Reading an antibody interface on a DUF1573 protein

The surface this antibody covers is a group of strands and neighboring loops, where a short, cysteine-containing loop lies among lysines, arginines and a few aspartates. It belongs to a DUF1573 domain-containing protein from Flavobacteriaceae, and the sequence used may be one domain of it.

Target: MKNFFAIMMFVFAGVAMNAQANMKFDTDVVDYGTIIQNADGVRTFKVTNTGNEDLIIKDIKSTCGCTVPQKPKGPIAPGATAEIKVKYDTKRLGPIRKTITVYANTENSPYPLKIKGMINKE

Starting antibody Fv: VH: EVQLVESGGGLVQPDGSLRLSCAVSGYSLDEAVEWNWIRQAPGKGLEWVASVDSDEDRDYNPSVKGRITISRDDSKNTFYLQMNSLRAEDTAVYYCARREATSFSRGLGVWGQGTLVTVSS VL: DIQLTQSPSSLSASVGDRVTITCRASQSIDAFYISRLNWYQQKPGKAPKLLIYAADYLQSGVPSRFSGSGSGTDFTLTISSLQPEDFATYYCQQDDDYPFTFGQGTKVEIK

Predicted complex (target, then binder):
Amino acid sequence: MKNFFAIMMFVFAGVAMNAQANMKFDTDVVDYGTIIQNADGVRTFKVTNTGNEDLIIKDIKSTCGCTVPQKPKGPIAPGATAEIKVKYDTKRLGPIRKTITVYANTENSPYPLKIKGMINKE
Amino acid sequence: EVQLVESGGGLVQPDGSLRLSCAVSGYSLDEAVEWNWIRQAPGKGLEWVASVDSDEDRDYNPSVKGRITISRDDSKNTFYLQMNSLRAEDTAVYYCARREATSFSRGLGVWGQGTLVTVSS
Amino acid sequence: DIQLTQSPSSLSASVGDRVTITCRASQSIDAFYISRLNWYQQKPGKAPKLLIYAADYLQSGVPSRFSGSGSGTDFTLTISSLQPEDFATYYCQQDDDYPFTFGQGTKVEIK
Repeated sequence: MKNFFAIMMFVFAGVAMNAQANMKFDTDVVDYGTIIQNADGVRTFKVTNTGNEDLIIKDIKSTCGCTVPQKPKGPIAPGATAEIKVKYDTKRLGPIRKTITVYANTENSPYPLKIKGMINKE
Repeated sequence: EVQLVESGGGLVQPDGSLRLSCAVSGYSLDEAVEWNWIRQAPGKGLEWVASVDSDEDRDYNPSVKGRITISRDDSKNTFYLQMNSLRAEDTAVYYCARREATSFSRGLGVWGQGTLVTVSS
Repeated sequence: DIQLTQSPSSLSASVGDRVTITCRASQSIDAFYISRLNWYQQKPGKAPKLLIYAADYLQSGVPSRFSGSGSGTDFTLTISSLQPEDFATYYCQQDDDYPFTFGQGTKVEIK
């Protein structure tokens, strides 16, 4: 008598993806608008991990000491959103035009962000 | 290895002009960092003079604003300090220095050896 | 302008001593989770050398006997065991607000 195997094909769909994090920003540019000297210099960039591995932000560089970034606490789980905060020195009059570069465990790293605006005398 | 070399110092008359150069090797001026001039009068402390960054923004100490201009030439990998209307109080060793920016603000991590500017009648 | 005041202006110490230098800012120099305060060492006839950045981060290549602490307006540089090569003048510097400013310096002499 012949043995019949029921072949149960599990589609472990090629959804067994490589473990990978990814950065998706709501916007790459944050505009302070026109503000007066000594106004609040803190703004945020929202980042979502659209990958399947924890997103780790390793470092954030800015182009001058006038701009201080703050990276999120700890890893960002898949699908989660976190904030990167930036403080600009609003005692500096004139145009804001700065680049903040995010370094992470993603293929789209390094990732450039920009801040813009104008600081006027009161 | 990153190296910064100042040149152009020397003796100058009051109200005269002088141009200092900082030649950079082992690193590109157009990287996301800040380039600075710092001075030190004989027997005195350090004073920040001016900075220029990769966004071409320039900042000056109020004590020198209007008399001193920082500039850069990326094709020569060199930045400059143009000094006009010089006064006795501008007598100092002038250092160029690189400031790197990060989530942990870094100070001036790379310095040149300095060039002496003497303003005397 | 943010004024930085160092104390003491000078000191003499023996090799192996613990040395403490303070720096006081005229206003807070904190930015988020960091304090914008750096420490430099300068030997006679030489350019300054960065020791500590962001109040308590040791610069690469600097011996671990150097450490920084503090926040807000009050900061400390500590040399845990003074070595002969540590004879120098030490400067604090803030990079929170333009113009960036330095303390007046602290001269450390070896007995």

Binder residues carry H: for the heavy chain or L: for the light chain, and target residues have no prefix. Numbering is sequential along each chain and follows no antibody scheme. Both the structures and the effects on binding are computed rather than measured, and may be mistaken. Each candidate is made from, and compared with, the best design so far, called the incumbent.

Candidate 1 changes H:Glu34 to Tyr and L:Arg36 to His, and is predicted to bind far worse. In the incumbent, the glutamate rests against Cys64, while the arginine hydrogen-bonds to the Gly65 backbone and touches Val68. Tyrosine may crowd the cysteine loop and histidine may fall short of it, but the model cannot place this candidate reliably. Neither substitution is kept.

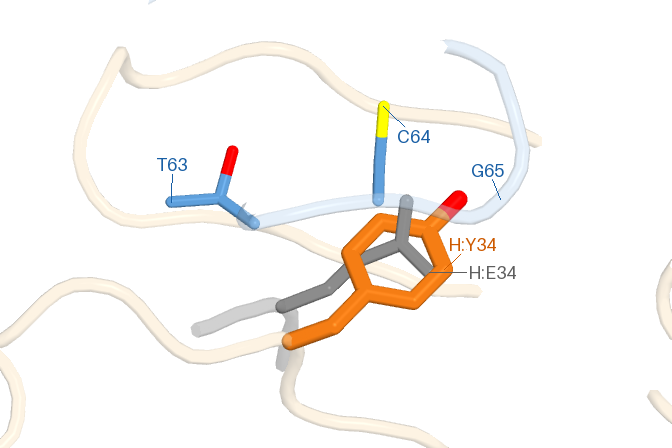
H:Glu34 to Tyr beside Thr63, Cys64 and Gly65, with the old side chain gray, the new one orange and the target residues blue. Here and below, any dashes link polar atoms that lie close in one sampled model; some don't hold up in repeat predictions, and the text doesn't count them.

With H:Asp55 to Phe and L:Asp30 to Tyr, candidate 2 is much less likely to bind, by the model. H:Asp55, in CDR-H2, hydrogen-bonds to Thr63, lies against Lys98 and bonds through its backbone to Arg97, whereas L:Asp30 has no steady contact. The new geometry is uncertain, but a phenyl ring plausibly suits this polar site poorly. The incumbent stays.

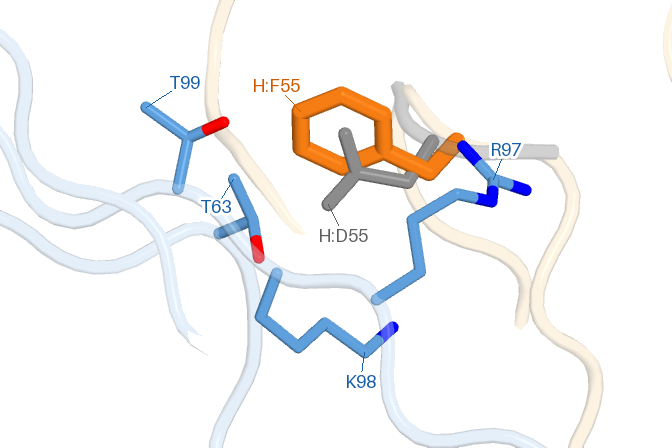
H:Asp55 to Phe, shown with Thr63, Arg97, Lys98 and Thr99.

Candidate 3 combines H:Asp57 to Trp, H:Ala101 to Phe, H:Thr102 to Lys and L:Arg36 to Gln, a set predicted to be severely damaging. It removes the aspartate's salt bridge to Lys98, shortens the residue that reaches Gly65, puts a ring where alanine meets Ser62 and Cys64, and adds positive charge near Lys61. With no dependable structure, the blame cannot be divided, and all are dropped.

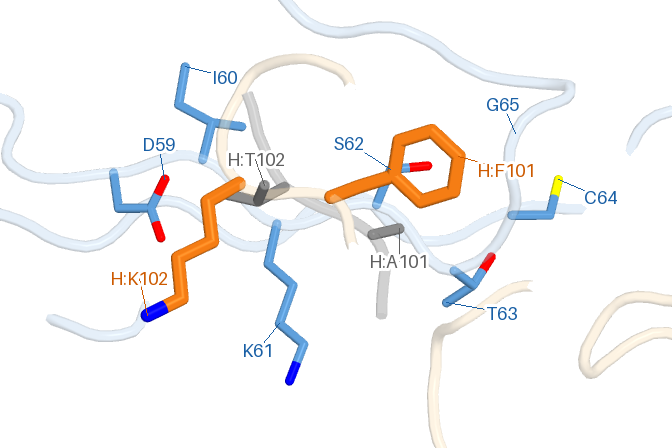
H:Ala101 to Phe and H:Thr102 to Lys along the target stretch from Asp59 to Gly65.

In candidate 4, H:Asp55 to Val and L:Ile34 to Val are predicted to destabilize the complex and are discarded. L:Ile34 has no persistent target contact, so suspicion falls on H:Val55, whose side chain cannot hydrogen-bond to Thr63. This remains an inference, since the binding mode is unresolved.

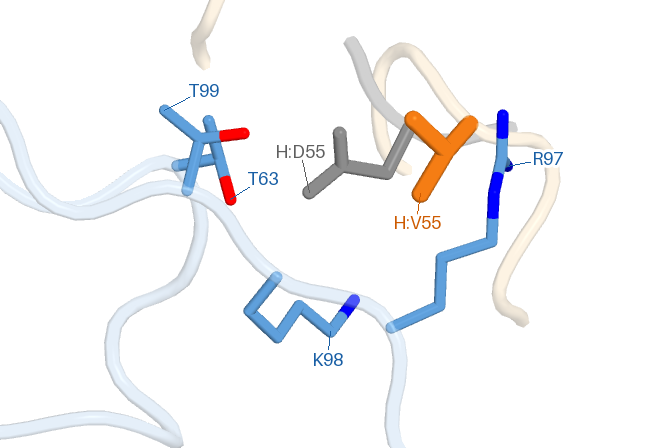
H:Asp55 to Val near Thr63, Arg97, Lys98 and Thr99.

Candidate 5, carrying H:Val33 to Gln and H:Asp57 to Trp, is predicted to bind worse. The valine only grazes Thr63, but the aspartate pairs with Lys98. Losing that charge pair is the simplest explanation, although the new contacts cannot be read with confidence. The incumbent is unchanged.

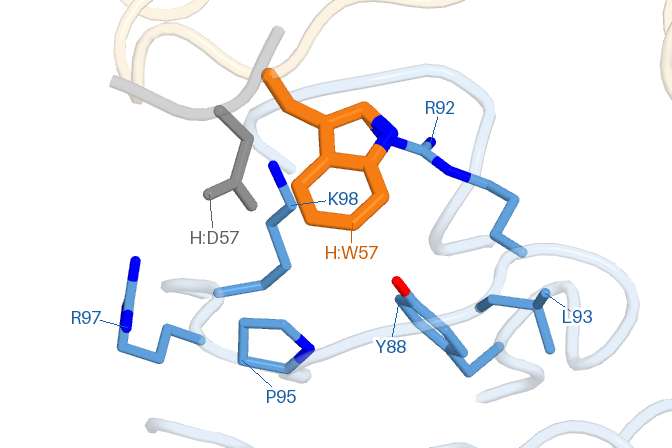
H:Asp57 to Trp, with target residues including Arg92, Arg97 and Lys98.

H:Asp55 to Ile and L:Arg36 to Trp make candidate 6 far less likely to bind, by the model. Both replace a charged, hydrogen-bonding side chain with a hydrophobic one, at Thr63 and Gly65 respectively. No reliable arrangement emerges, perhaps because the cysteine loop loses these polar partners, and the pair is set aside.

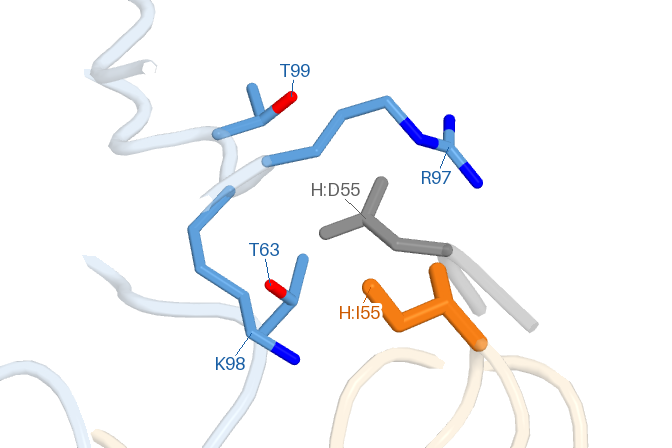
H:Asp55 to Ile beside Thr63, Arg97, Lys98 and Thr99.

Candidate 7 brings together H:Val33 to Gln, H:Glu34 to Met, H:Asp55 to Asn and L:Tyr33 to Leu, and is predicted to bind much worse. It neutralizes the acids facing Cys64 and Thr63 and removes the ring lying on Gln70. Asparagine keeps aspartate's shape, so charge may matter, but the accompanying substitutions and an uncertain structure leave this open. None is retained.

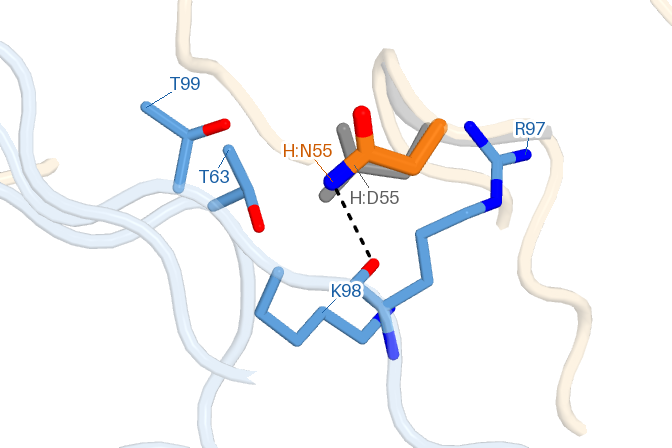
H:Asp55 to Asn, shown with Thr63, Arg97, Lys98 and Thr99.

For candidate 8, L:Phe32 to His with L:Tyr98 to Phe is predicted to be damaging. L:Phe32, in CDR-L1, nestles among Val42, Val68, Pro69, Gln70, Lys85 and Lys87, and L:Tyr98 leans on Cys66 and Arg92. The more polar histidine may cover its patch less well, or the tyrosine hydroxyl may be missed. The model offers no trustworthy placement to decide between these, and the incumbent stands.

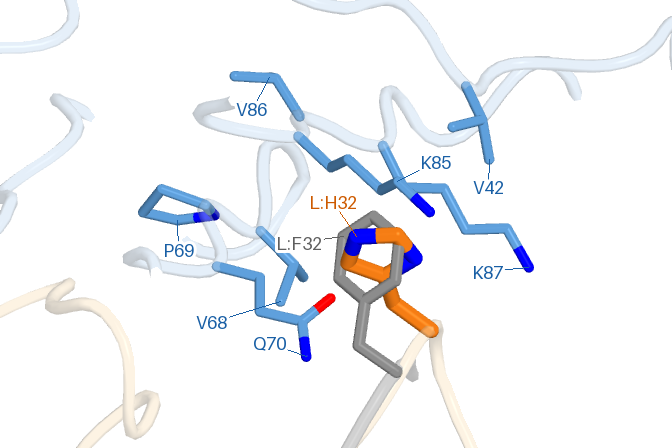
L:Phe32 to His among target residues including Val42, Val68, Pro69 and Lys87.

Candidate 9 takes H:Ser103 to Gly and L:Phe32 to Ile, which together are predicted to destabilize the complex greatly. Glycine lacks the hydroxyl that bonds to the target's Asp59, and its flexibility could loosen the backbone pairing with Ile60. Isoleucine is hydrophobic but lacks phenylalanine's broad face. The new contacts are undetermined, and neither substitution goes forward.

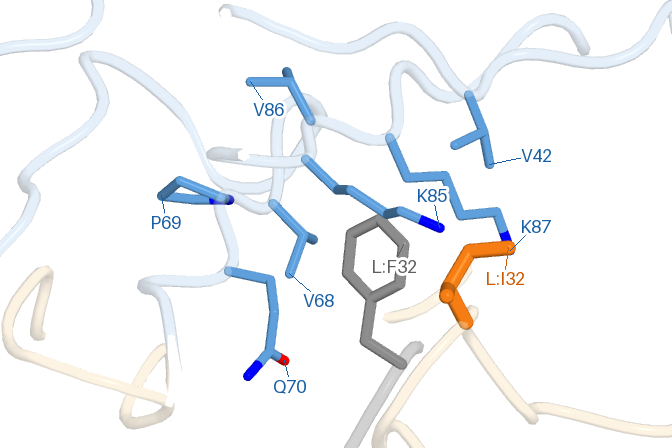
L:Phe32 to Ile among target residues including Val42, Pro69, Gln70 and Lys85.

Candidate 10 pairs H:Asp55 to Gln with L:Ile34 to Val and is predicted to bind worse, so the starting design remains the incumbent. Glutamine could in principle hydrogen-bond to Thr63, yet the model finds no settled binding mode. Polarity without charge may be insufficient beside Lys98, though L:Val34, shared with candidate 4, could also be responsible.

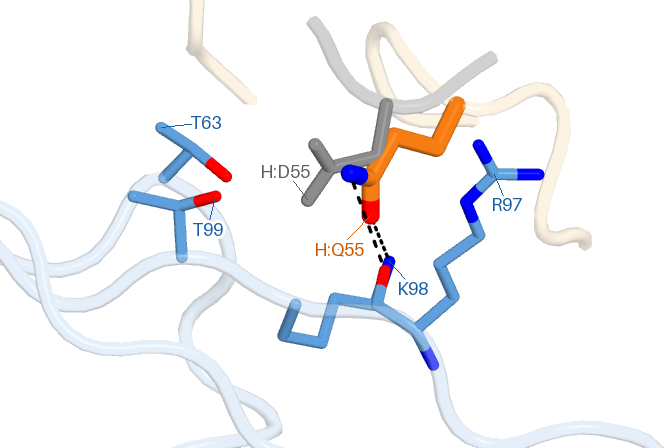
H:Asp55 to Gln near Thr63, Arg97, Lys98 and Thr99.

Candidate 11 changes L:Ala31 to Ile and L:Asp96 to Tyr, and is predicted to bind better. Alanine touches only Val68, whereas the larger isoleucine also reaches Lys87, plausibly burying more nonpolar surface. L:Asp96 merely brushes Asp89 and its replacement brushes Lys87, but removing an acid near an acid may help too. This candidate becomes the incumbent.

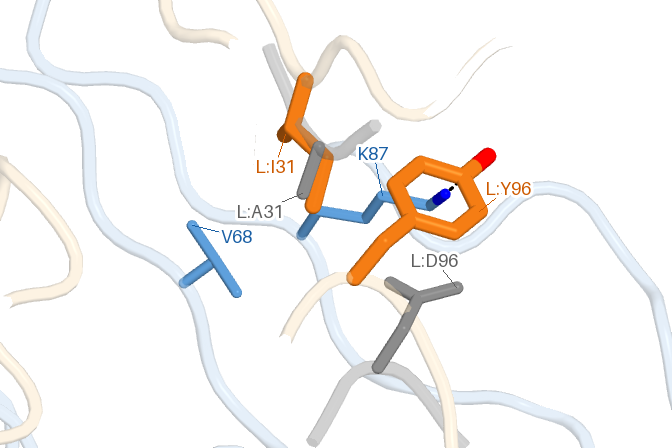
L:Ala31 to Ile and L:Asp96 to Tyr with Val68 and Lys87.

In candidate 12, H:Asp55 to Glu and L:Asp97 to Ser are predicted to stabilize the complex. In the current incumbent, H:Asp55 engages only Thr63. Glutamate, longer by a methylene, keeps that hydrogen bond, forms a salt bridge with Lys98 and bonds to the side chain and backbone of Thr99. Unlike the earlier replacements here, it preserves the negative charge, which may explain the difference.

In CDR-L3, serine gives up the aspartate's salt bridge to Lys91 but turns a close approach of like charges into a hydrogen bond with Asp89. Elsewhere, H:Asp53 gains a hydrogen bond to Thr63, the L:Tyr98 backbone bonds to Asp89, and L:Phe100 meets Gly65. Either substitution could drive the gain, and both pass into the new incumbent.

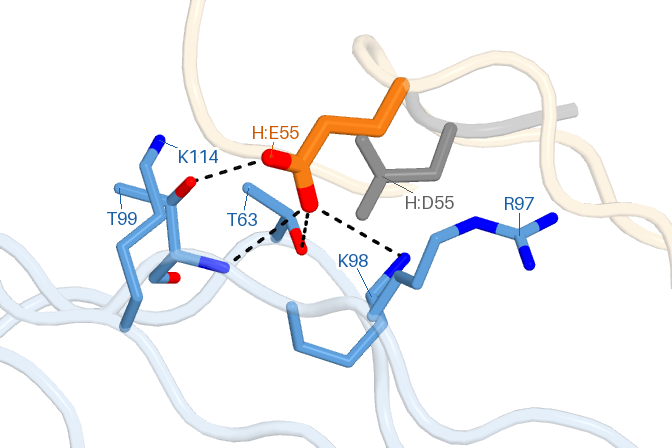
H:Asp55 to Glu beside Thr63, Arg97, Lys98, Thr99 and Lys114.

With H:Ser103 to Leu and L:Ile31 to Ser, candidate 13 is predicted to bind far worse. Leucine keeps the backbone bonds to the target's Asp59 and Ile60 and presses against both and Lys71, but loses the side-chain hydrogen bond to Asp59. L:Ser31 hardly reaches Val68 and Lys87, and H:Asp53 loses its bond to Thr63. The added packing apparently cannot repay these losses, and candidate 12 stays.

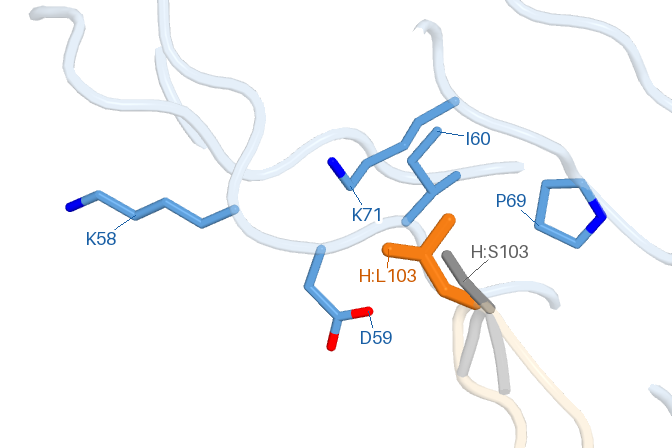
H:Ser103 to Leu with the target's Lys58, Asp59, Ile60, Pro69 and Lys71.

Candidate 14 makes H:Arg99 to Leu and H:Arg106 to Phe, a pair predicted to be tolerated with little net change. Position H:99 only skims the cysteine loop with either residue. H:Arg106 hydrogen-bonds to Ser62 and the backbones of Cys64 and Thr67, while phenylalanine instead lies against Cys64, Gly65 and Val68. This packing may offset the lost bonds and the reduced contact of CDR-H2 with Thr63 and Thr99. The incumbent is retained.

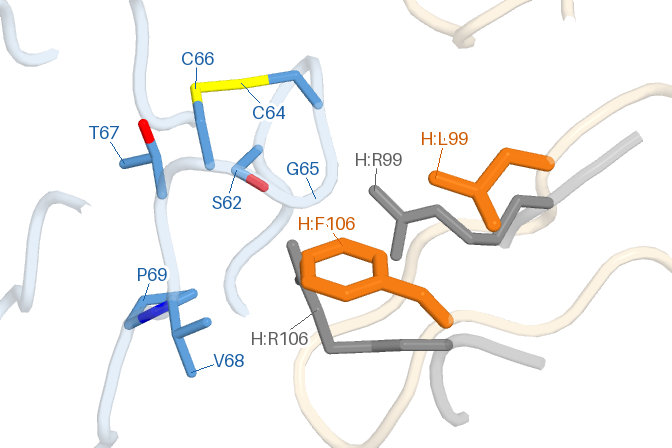
H:Arg106 to Phe and H:Arg99 to Leu near Ser62, Cys64, Gly65, Thr67 and Val68.

H:Ala101 to Gln and L:Ser97 to Arg leave candidate 15 about as likely to bind as the incumbent, by the model. Glutamine preserves the backbone pairing with Ser62 and adds packing against Ser62, Cys64 and Gly65. Arginine makes a salt bridge with Asp89, but its neighbors lose ground: L:Tyr96 no longer bonds to Lys87, and L:Tyr98 lets go of Asp89 and Arg92. Gains and losses seem to cancel, and the pair is not adopted.

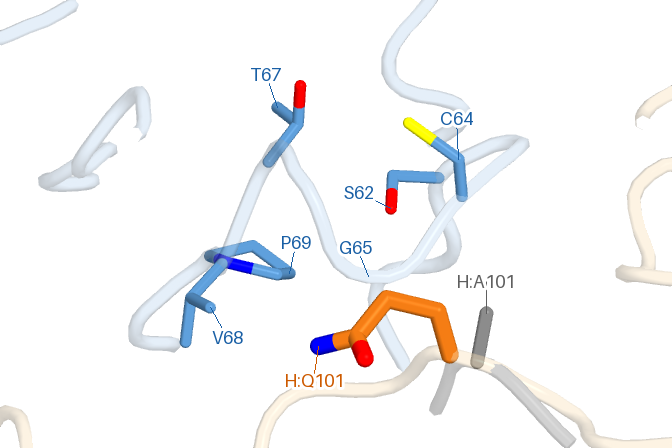
H:Ala101 to Gln, with target residues including Ser62, Cys64 and Gly65.

Candidate 16 combines H:Ala32 to Met, H:Ala101 to Glu, H:Arg106 to Phe and L:Tyr33 to Gly, a set predicted to be advantageous. Where H:Ala32 scarcely reaches Ser62 and Thr63, the long, flexible methionine spreads over them and over Lys61, Thr99 and Thr101. H:Glu101 keeps the backbone bond to Ser62 and adds contact with Cys64 and Gly65, and H:Ser103 now touches Lys71.

Against this, H:Phe106 gives up the arginine's hydrogen bonds and here finds no lasting contact, and L:Tyr96 loses its bond to Lys87. Position L:33 has no steady contact before or after. Methionine's added coverage is an attractive explanation, but no candidate isolates it. The whole set enters the incumbent.

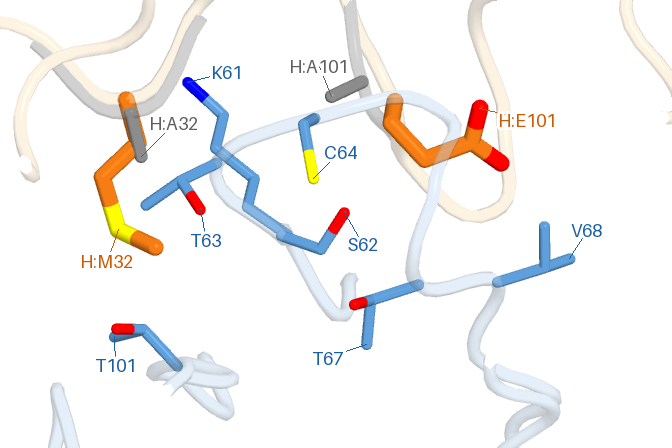
H:Ala101 to Glu and H:Ala32 to Met near Lys61, Ser62, Thr63, Cys64 and Thr101.

Candidate 17, carrying H:Glu34 to Gln and H:Arg99 to Leu, is predicted to bind about equally well. Glutamine still rests on Cys64 but loses the glutamate's hydrogen bond to the Gly65 backbone, and H:99 remains peripheral. H:Asp53 loses its bond to Thr63, while a new salt bridge between H:Glu100 and Lys61 may compensate. Neither substitution is kept.

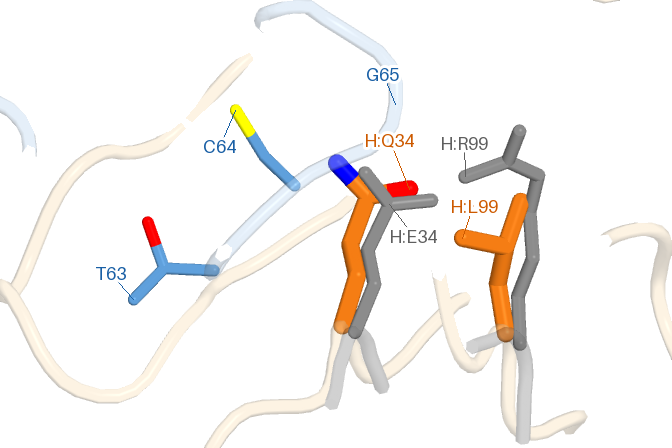
H:Glu34 to Gln and H:Arg99 to Leu beside Thr63, Cys64 and Gly65.

The best design overall is candidate 16, which has a confidently modelled interface and is predicted to bind far better than the start. Its heavy chain carries H:Ala32 to Met, H:Asp55 to Glu, H:Ala101 to Glu and H:Arg106 to Phe. Its light chain carries L:Ala31 to Ile, L:Tyr33 to Gly, L:Asp96 to Tyr and L:Asp97 to Ser.

Final design: VH: EVQLVESGGGLVQPDGSLRLSCAVSGYSLDEMVEWNWIRQAPGKGLEWVASVDSEEDRDYNPSVKGRITISRDDSKNTFYLQMNSLRAEDTAVYYCARREETSFSFGLGVWGQGTLVTVSS VL: DIQLTQSPSSLSASVGDRVTITCRASQSIDIFGISRLNWYQQKPGKAPKLLIYAADYLQSGVPSRFSGSGSGTDFTLTISSLQPEDFATYYCQQDYSYPFTFGQGTKVEIK

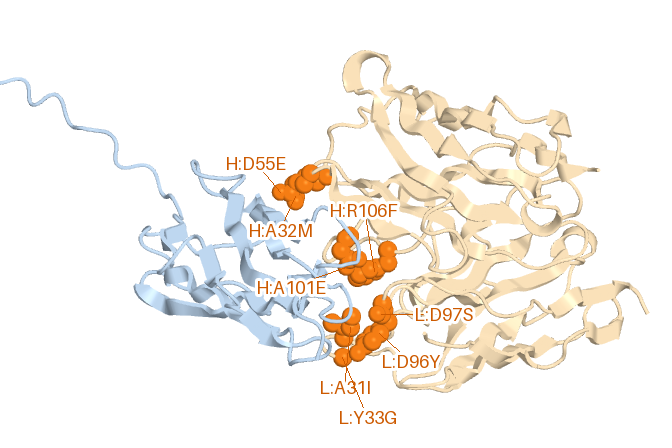
The whole final complex, with the target pale blue, the binder pale orange and the side chains that differ from the start as orange spheres.

For this target, the predictions favor an acidic CDR-H2. H:Asp53, H:Glu55 and H:Asp57 gather around Lys98, H:Asp59 pairs with Arg92, and glutamate at H:55 has the length to reach Thr99 as well. Charge preference is local, however: beside Asp89, the favored design has a small, neutral hydrogen-bond donor at L:97, with L:Tyr98 lying on Cys66 and Arg92.

Around the cysteine loop, the predictions favor a long, flexible side chain at H:32, backbone pairing from H:101 and H:103, and a serine hydroxyl at H:103 for the target's Asp59. Near Val68 and Lys87, they favor a branched hydrophobic residue at L:31 and phenylalanine at L:32, with arginine retained at L:36. Positions H:99 and H:106 appear more permissive.

The predictions argue against removing the charge at H:55 or H:57, placing aromatic rings at H:34 or H:101, shrinking L:31, and replacing H:Ser103, L:Phe32 or L:Arg36. Because every candidate changes several residues at once, each of these preferences is an inference from substitutions made in combination.